Reading side-chain swaps in a minibinder for serine acetyltransferase

The target is serine acetyltransferase from Eubacteriales.

Target sequence: MKIKDMLKAFAMGFNYEKYFSRREKIFDKGTPKLIKNYYKFYLRRVDAKNGADINFCSEGEDCFDGRPTLGHGIKGIVIAGGAKIGRNCYISHQVTIGRSKNQVPVIGDNVYIGPGAKIFGGIKVGNNVRIGANCIVFQDIPDNATVVLEKPRIIIKDSEYQYYAFKTE

Starting binder sequence: SSPKENARIVLRILKDEDPEDKDDVMQALMVLLQVAIQSGDEKMIKKVLKVMADVREDDDVDVEEAKEEIEELVEELIENIDKNN

Predicted structure:
């Protein structure tokens, strides 16, 4: 156990090892029901504290096939029940993996999901895929793809332009 | 599982999961409340609810004292189960 990791967990309010070890035990048939309830209370509180909602429930199986790498803990991560996420995936903050038309995504192995990406519906994301920041994905993505947004439109102002921040008086 | 078996699981939670703060104490109390309800012990239900209210209002919970109090409640619950049924 590293002191640096303890201090970071204290400061951020998220303990990666505790969260995932307890989450995994919910799906273990050998775990007594009352202990599962104790862990469910913990997970719901930690999710709420982080603006997250990572479903552990409703179909009796974990959405994760192995623990994901997290960029910024679980901050803002929402994952619908029934979604599947393969091995060796990276999930950044503010990612949504959501239900559309009563269907949820299936995500393959070795997938990078950038900050703010939204993945919806009964689609299949292949293996070895990279989904760029703030991408909105609602179609199948083939293996080995990189999903990016269109380039932003850049409007360069002349030397007389000045931005004025909002002021209250 | 029986109310008595479930009461022993509360003791296991206190020992093995090592509650560290007020939120952990409240989680253990919520589980104890479930067991008290399962057993039908109305006096214990009221005692557990009172302890939960006191813990919620206390900004500076002494976790070790709270764990000891929960252990005493569990032991009392087990004893009541043995006497009544």
């Amino acid at each position: 156990m590293k002191i640096k990791d303890m201090l970071k967990a204290f400061a951020m309010g998220f303990n990666y090892e505790k969260y995932f070890s307890r989450r995994e035990k919910i799906f273990d048939k050998g775990t007594p029901k009352l202990i599962k309830n104790y862990y469910k209370f913990y997970l719901r509180r930690v999710d709420a504290k982080n603006g997250a909602d990572i479903n552990f429930c409703s179909e009796g199986e974990d959405c994760f096939d192995g623990r994901p790498t997290l960029g910024h803990g679980i901050k803002g991560i929402v994952i619908a029940g029934g979604a599947k996420i393969g091995r060796n995936c990276y999930i950044s903050h503010q990612v949504t993996i959501g239900r559309s038309k009563n269907q949820v995504p299936v995500i393959g192995d070795n997938v990078y999901i950038g900050p703010g990406a939204k993945i919806f519906g009964g689609i299949k994301v292949g293996n070895n895929v990279r989904i760029g920041a703030n991408c909105i994905v609602f179609q199948d993505i083939p293996d080995n793809a990189t999903v990016v947004l269109e380039k932003p439109r850049i409007i360069i102002k002349d030397s007389e332009y000045q931005y004025y921040a909002f002021k209250t008086e | 599982s029986s109310p008595k078996e479930n009461a022993r699981i509360v003791l296991r939670i206190l020992k093995d999961e090592d509650p560290e703060d007020k939120d952990d104490v409240m989680q253990a109390l919520m589980v104890l409340l479930q067991v008290a309800i399962q057993s039908g012990d109305e006096k214990m239900i009221k005692k557990v609810l009172k302890v939960m209210a006191d813990v919620r209002e206390d900004d500076d919970v002494d976790v070790e004292e709270a764990k000891e109090e929960i252990e005493e409640l569990v032991e009392e619950l087990i004893e009541n189960i043995d006497k009544n049924n």

All structures and effects on binding described here are computed, and none has been tested by experiment.

Q34K in the binder is expected to lower affinity for the target. In the starting design, Q34 sits on the binder's second helix and hydrogen bonds to the target's N37. With lysine there, the model finds no reliable way to place the binder. Glutamine can both give and accept hydrogen bonds, whereas lysine only gives them and adds a positive charge, which may suit this spot less well. The starting design remains the running best.

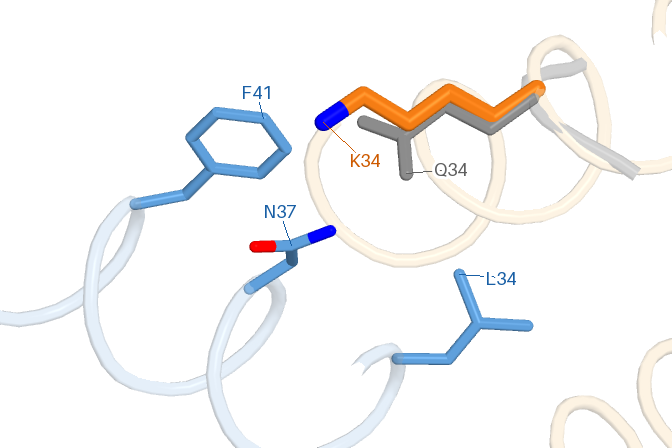
Q34K near the target's L34, N37 and F41, with the old side chain in gray, the new one in orange and target residues in blue. These views use one predicted model apiece and draw its polar contacts as dashes; the discussion ignores those that don't recur across predictions.

Consider Q27D, which is predicted to improve binding greatly. The binder's Q27, also on the second helix, lies against the target's Y38, F41, Y42 and R45 and hydrogen bonds to that arginine. The shorter aspartate gives up Y42, keeps Y38 and F41, and forms a salt bridge with R45. Pairing opposite charges is the likely source of the gain. Elsewhere, the target's R22 trades the binder's E17 for D24 as its partner, and the binder's I9 leaves the target's P32. This design becomes the running best.

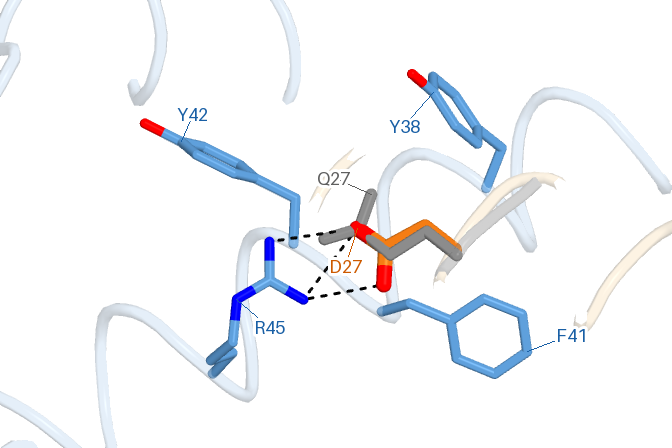
Q27D with the target's Y38, F41, Y42 and R45.

In the I13A+E17D+D24T variant, the binder's modeled hold on the target is much weaker. In the running best, I13 on the first helix rests against the target's I35 and Y38. The binder's loop residue E17 touches the target's Y38 and Y39, hydrogen bonding to the latter, while D24 on the second helix pairs with the target's K18 and R22. The swaps shrink a hydrophobic side chain, shorten one acid and remove another. No dependable complex emerges, so the blame cannot be divided, and the swaps are dropped.

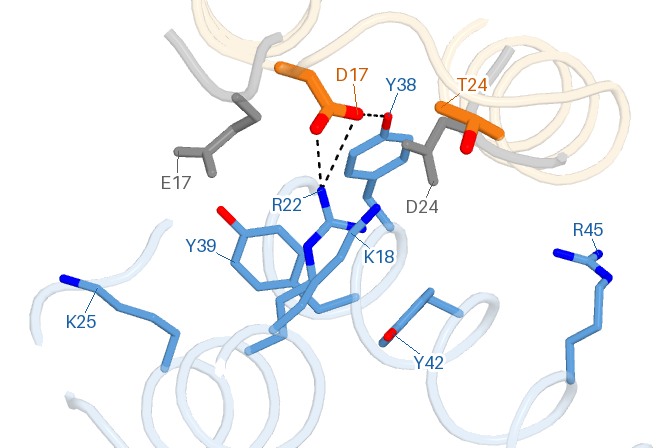
E17D and D24T with target residues including K18, R22, Y38 and Y39.

For binding to the target, I13Y+E17V+D27N is predicted to be strongly detrimental. Tyrosine brings bulk and a hydroxyl to the target's I35 and Y38, and valine cannot make the side-chain hydrogen bond that E17 offers the target's Y39. Asparagine is shaped like aspartate but is neutral, so it cannot keep the salt bridge to the target's R45. Any of these could matter, and the binder's placement is too uncertain to say which. The running best stands.

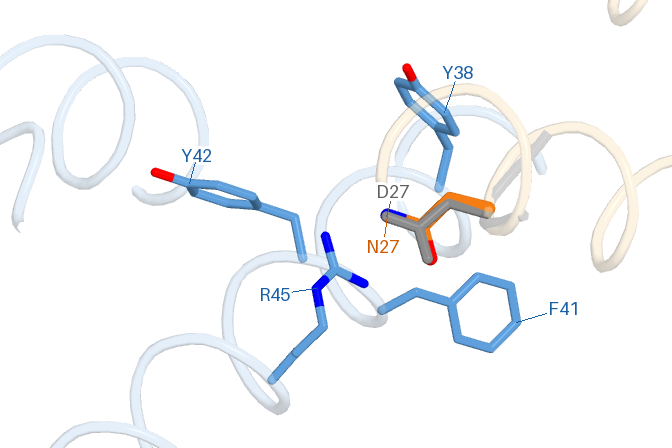
D27N laid onto the earlier design's pose, beside the target's Y38, F41, Y42 and R45.

I13D+A28P+M30F is expected to make the binder bind far worse. Aspartate puts a charge where I13 meets the target's I35 and Y38. Proline replaces an alanine that only grazes the target's Y38, and it tends to break helices because its backbone nitrogen cannot donate a hydrogen bond. Phenylalanine puts a rigid ring where the flexible M30 meets the target's F41. The model settles on no convincing complex, leaving these as possible causes only, and nothing is kept.

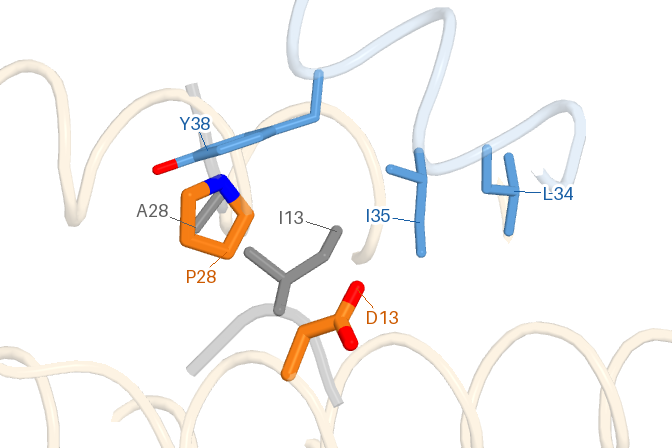
I13D and A28P laid onto the earlier design's pose, near the target's L34, I35 and Y38.

A28M in the binder is expected to leave affinity about the same. Methionine reaches from the second helix to lie against the target's Y38, which alanine only brushes. The binder's I9 also picks up the target's P32 and L34, and E17 takes the target's R22 back from D24 while losing its packing against Y39. These gains and losses may cancel; an added contact need not mean a better design. The running best is unchanged.

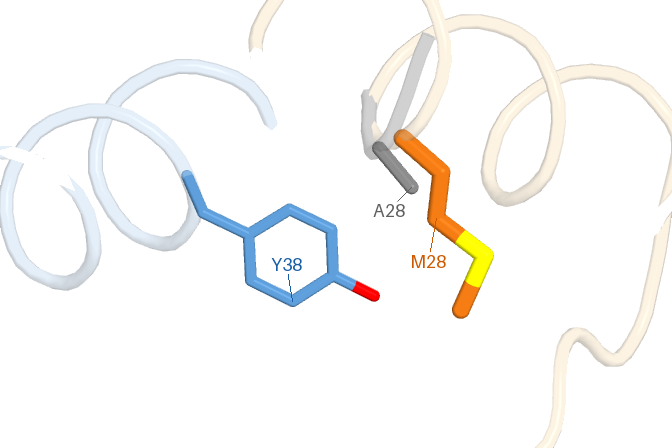
A28M beside the target's Y38.

Consider I13F+E20D+A28M, which tends to improve predicted binding. Phenylalanine keeps isoleucine's contacts with the target's I35 and Y38 and offers them a broad aromatic face. In the loop, D20 preserves the salt bridge that E20 makes to the target's K18, and M28 again reaches the target's Y38. The binder's I9 and V10 gain the target's P32 and L34, respectively, and E17 leaves the target's Y39 and pairs with R22. Since A28M alone makes little difference, the gain probably needs one or both of the other swaps, but neither is tested alone. All three are carried into the new running best.

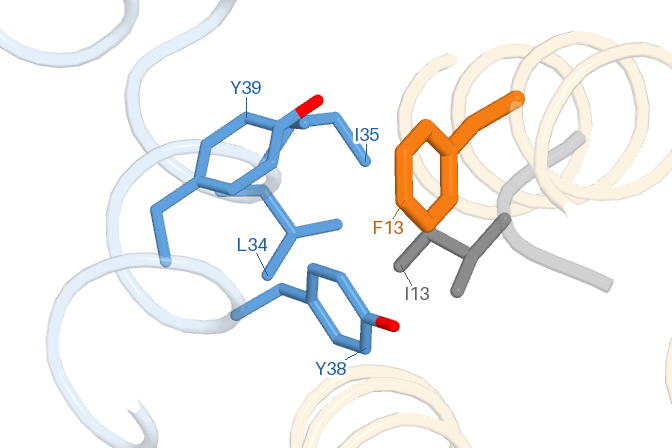
I13F among the target's L34, I35, Y38 and Y39.

In the D24T variant, the binder's computed grip is much weaker. Threonine touches the target's Y38 but cannot replace aspartate's salt bridges to K18 and R22. The binder's N6, I9 and M30 also lose the target's L34, I35 and F41, respectively, despite new contacts from F13 and E17 to the target's tyrosines. The acid at position 24 appears to anchor the binder, with effects well beyond its own neighbors. D24 stays.

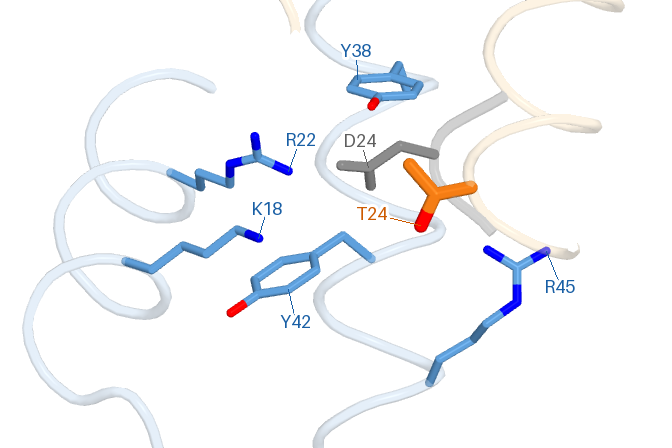
D24T with the target's K18, R22, Y38, Y42 and R45.

For binding, R12M+Q34M+E57A is predicted to be very harmful. Methionine at binder position 34 exchanges the hydrogen bond to the target's N37 for a nonpolar contact with the target's L34. Binder positions 12, on the first helix, and 57, on the third, have no lasting contact with the target before or after. Even so, the first helix rearranges its contacts: N6, I9 and F13 lose the target's L34, I35 and Y38, respectively, while V10 and F13 pick up P32. This design cannot show which swap is responsible, and it is set aside.

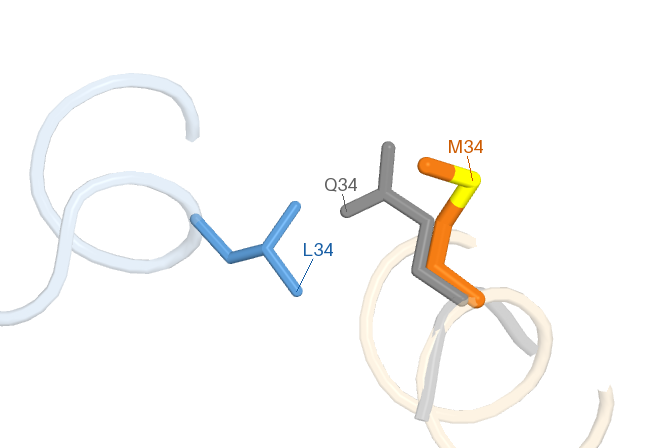
Q34M beside the target's L34, with the old binder laid onto the new pose.

R12M alone is expected to make the binder bind much worse. Neither side chain keeps steady contact with the target, yet the binder's N6, I9 and F13 lose the same partners as in the previous design, and V10 again meets the target's P32 and I35. This swap could therefore account for that earlier loss, leaving Q34M and E57A unjudged. Arginine may help position the first helix, though its own contacts offer no explanation. R12 is retained.

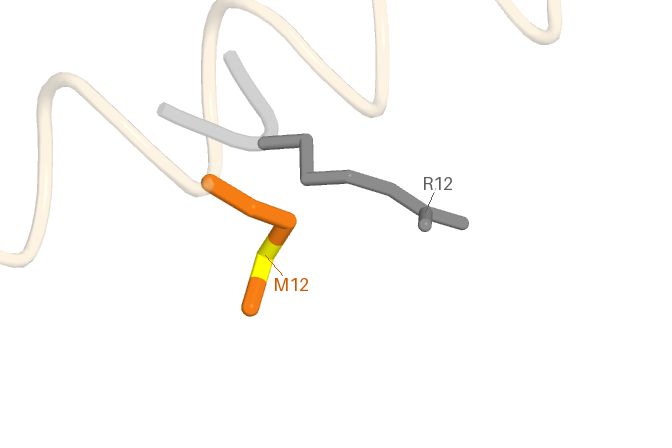
R12M, with no target residue close enough to be drawn.

N6D+I9Y+E17D in the binder is expected to lower affinity sharply. On the first helix, D6 loses asparagine's contact with the target's L34, and Y9 keeps the target's P32 but loses I35. D17 still pairs with the target's R22 and adds a hydrogen bond to Y38. However, the binder's F13 comes away from that tyrosine, and D27 and M30 both leave the target's F41. A plausible reading is that new polar contacts cannot make up for the lost hydrophobic fit, though no single swap can be blamed. The running best stands.

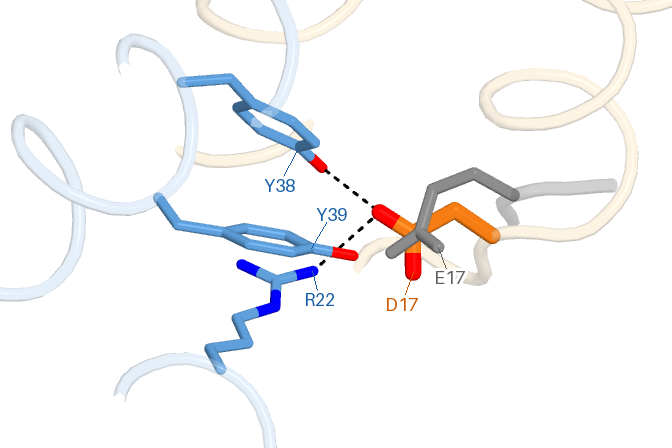
E17D with the target's R22, Y38 and Y39.

Consider P3A+D60N+A66E, which tends to leave predicted binding alone. These binder positions lie at the start of the first helix, in a later loop and on the fourth helix. None engages the target steadily with either side chain, which probably explains why the changes in shape and charge are tolerated. They are not carried forward.

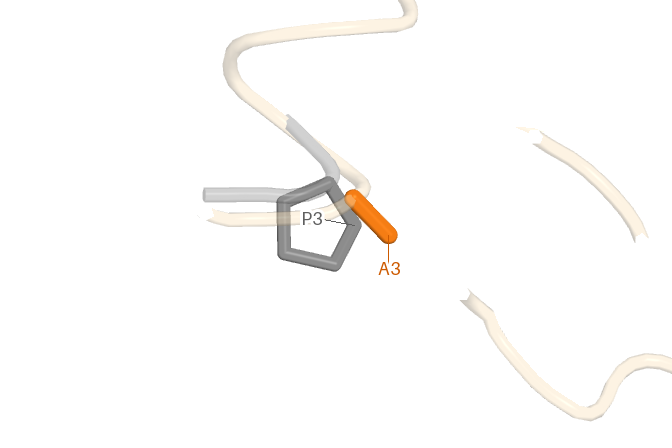
P3A, with no target residue near enough to be drawn.

In the F13I+E17A+D23F variant, the binder's predicted hold is far weaker. Isoleucine still meets the target's I35 and Y38, but A17 loses the salt bridge to the target's R22 and only skims Y38. On the second helix, F23 stays against the target's R45 without aspartate's salt bridges to R45 and K49. The binder shifts on the target, bringing its V31 against the target's F41. Removing two acids from a positively charged surface is a likely cause, although undoing I13F may contribute too. The swaps are discarded.

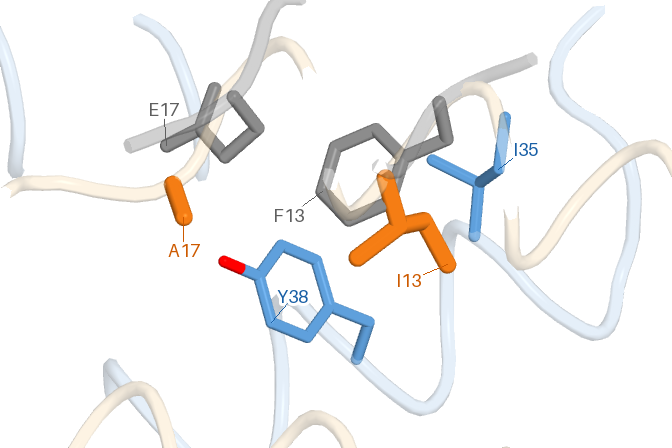
F13I and E17A near the target's I35 and Y38, with the old binder laid onto the new pose.

For binding to the target, V74A is predicted to be highly detrimental. Position 74 is on the binder's fourth helix, and neither valine nor alanine makes a sustained target contact. Nevertheless, the binder's N6 loses the target's L34 and I9 loses P32 and I35, while F13 and E17 make new contacts with the target's tyrosines. The smaller side chain might loosen the binder's own fold, but the interface contacts cannot establish that. V74 stays.

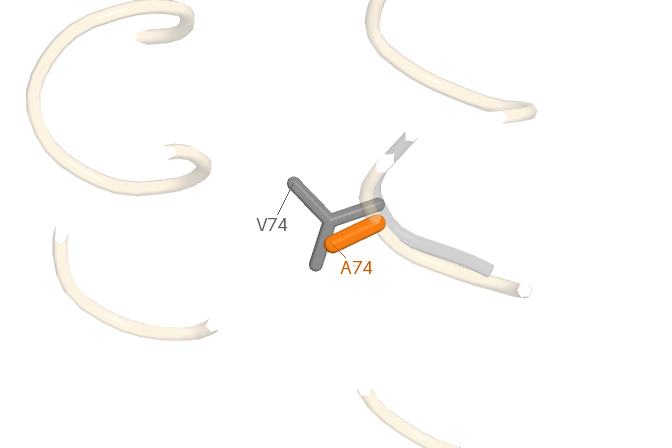
V74A, with the old binder laid onto the new pose and no target residue close enough to be drawn.

I9V+F13W+D24V is expected to make the binder bind much more poorly. The swaps shorten the side chain facing the target's P32 and I35, enlarge the ring facing I35 and Y38, and remove the acid that pairs with K18 and R22. No trustworthy arrangement of the complex is found. Given the result for D24T, losing that charge may be enough, so this design says little about the other two swaps. None is kept.

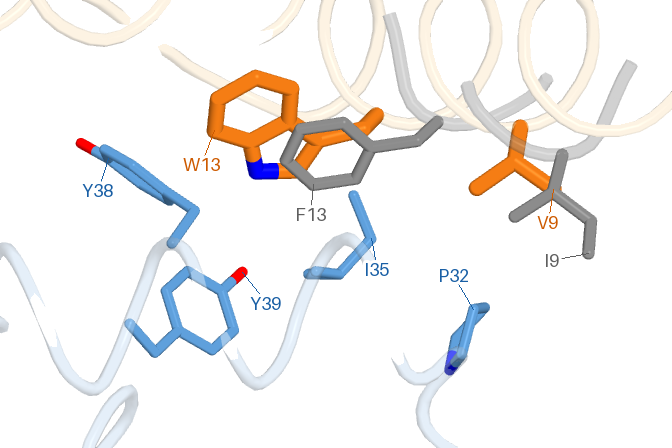
F13W and I9V with the target's P32, I35, Y38 and Y39.

I9T in the binder is expected to leave affinity essentially intact. Threonine maintains isoleucine's contacts with the target's P32 and I35. Both side chains branch close to the backbone, so a similar compact shape may matter more here than being wholly nonpolar. With no clear gain, the running best keeps I9.

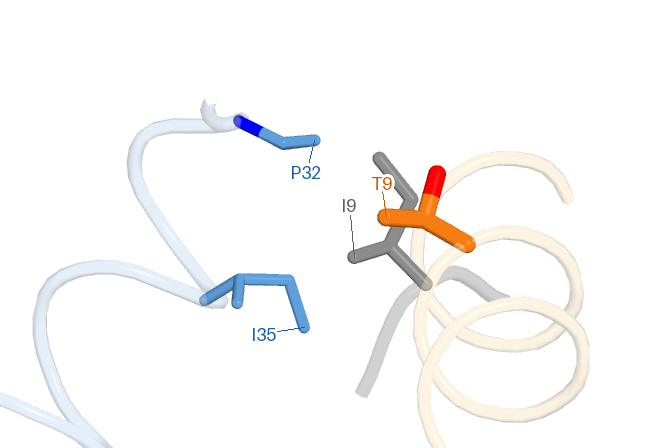
I9T against the target's P32 and I35.

Consider D24Y, which is predicted to worsen binding severely. A large, neutral ring replaces the acid that pairs with the target's K18 and R22, and the model can no longer place the binder with confidence. Small threonine and bulky tyrosine both fare badly as lone swaps here, which points to the missing negative charge as the common cause. The swap is dropped.

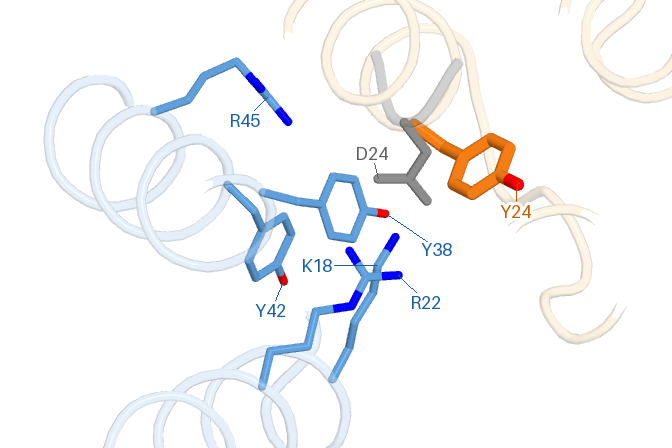
D24Y with the target's K18, R22, Y38, Y42 and R45.

The best design overall carries I13F+E20D+Q27D+A28M. It is predicted to bind far better than the starting design, and its interface is modeled with confidence.

Final binder sequence: SSPKENARIVLRFLKDEDPDDKDDVMDMLMVLLQVAIQSGDEKMIKKVLKVMADVREDDDVDVEEAKEEIEELVEELIENIDKNN

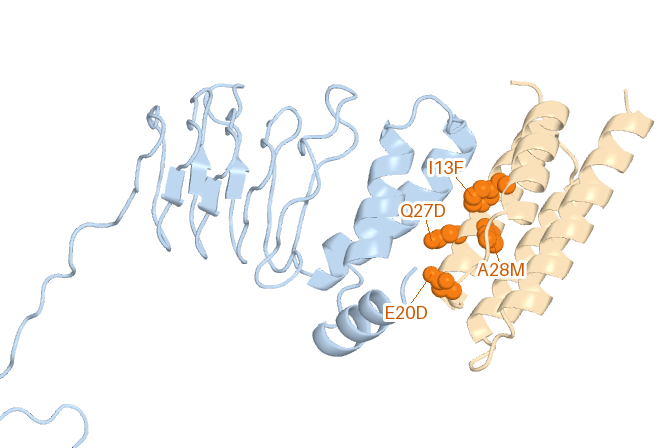
The whole final complex, with the target in pale blue, the binder in pale orange and the side chains that differ from the start as orange spheres.

The predictions favor a binder that presents acids to this target's basic residues. The clearest evidence is for aspartate at binder position 27, facing the target's R45, and at position 24, facing K18 and R22. The binder's E17, D20 and D23 extend this network to the target's R22, K18, and R45 and K49, respectively, although their individual contributions are not isolated.

Beside those charges, the predictions favor a close hydrophobic fit over the target's P32, L34, I35, Y38 and F41. The best design supplies it through V10, F13, M28, M30, V31 and V35, along with a compact, branched side chain at position 9, where isoleucine and threonine both serve. At binder position 34, glutamine is preferred to lysine for meeting the target's N37.

The changes to avoid, on these predictions, are neutral replacements for the binder's D24 and, with less certainty, removal of its other interface acids or added bulk at position 9. The binder's R12 and V74 are also worth keeping, since a residue with no steady target contact can still matter greatly to the modeled complex.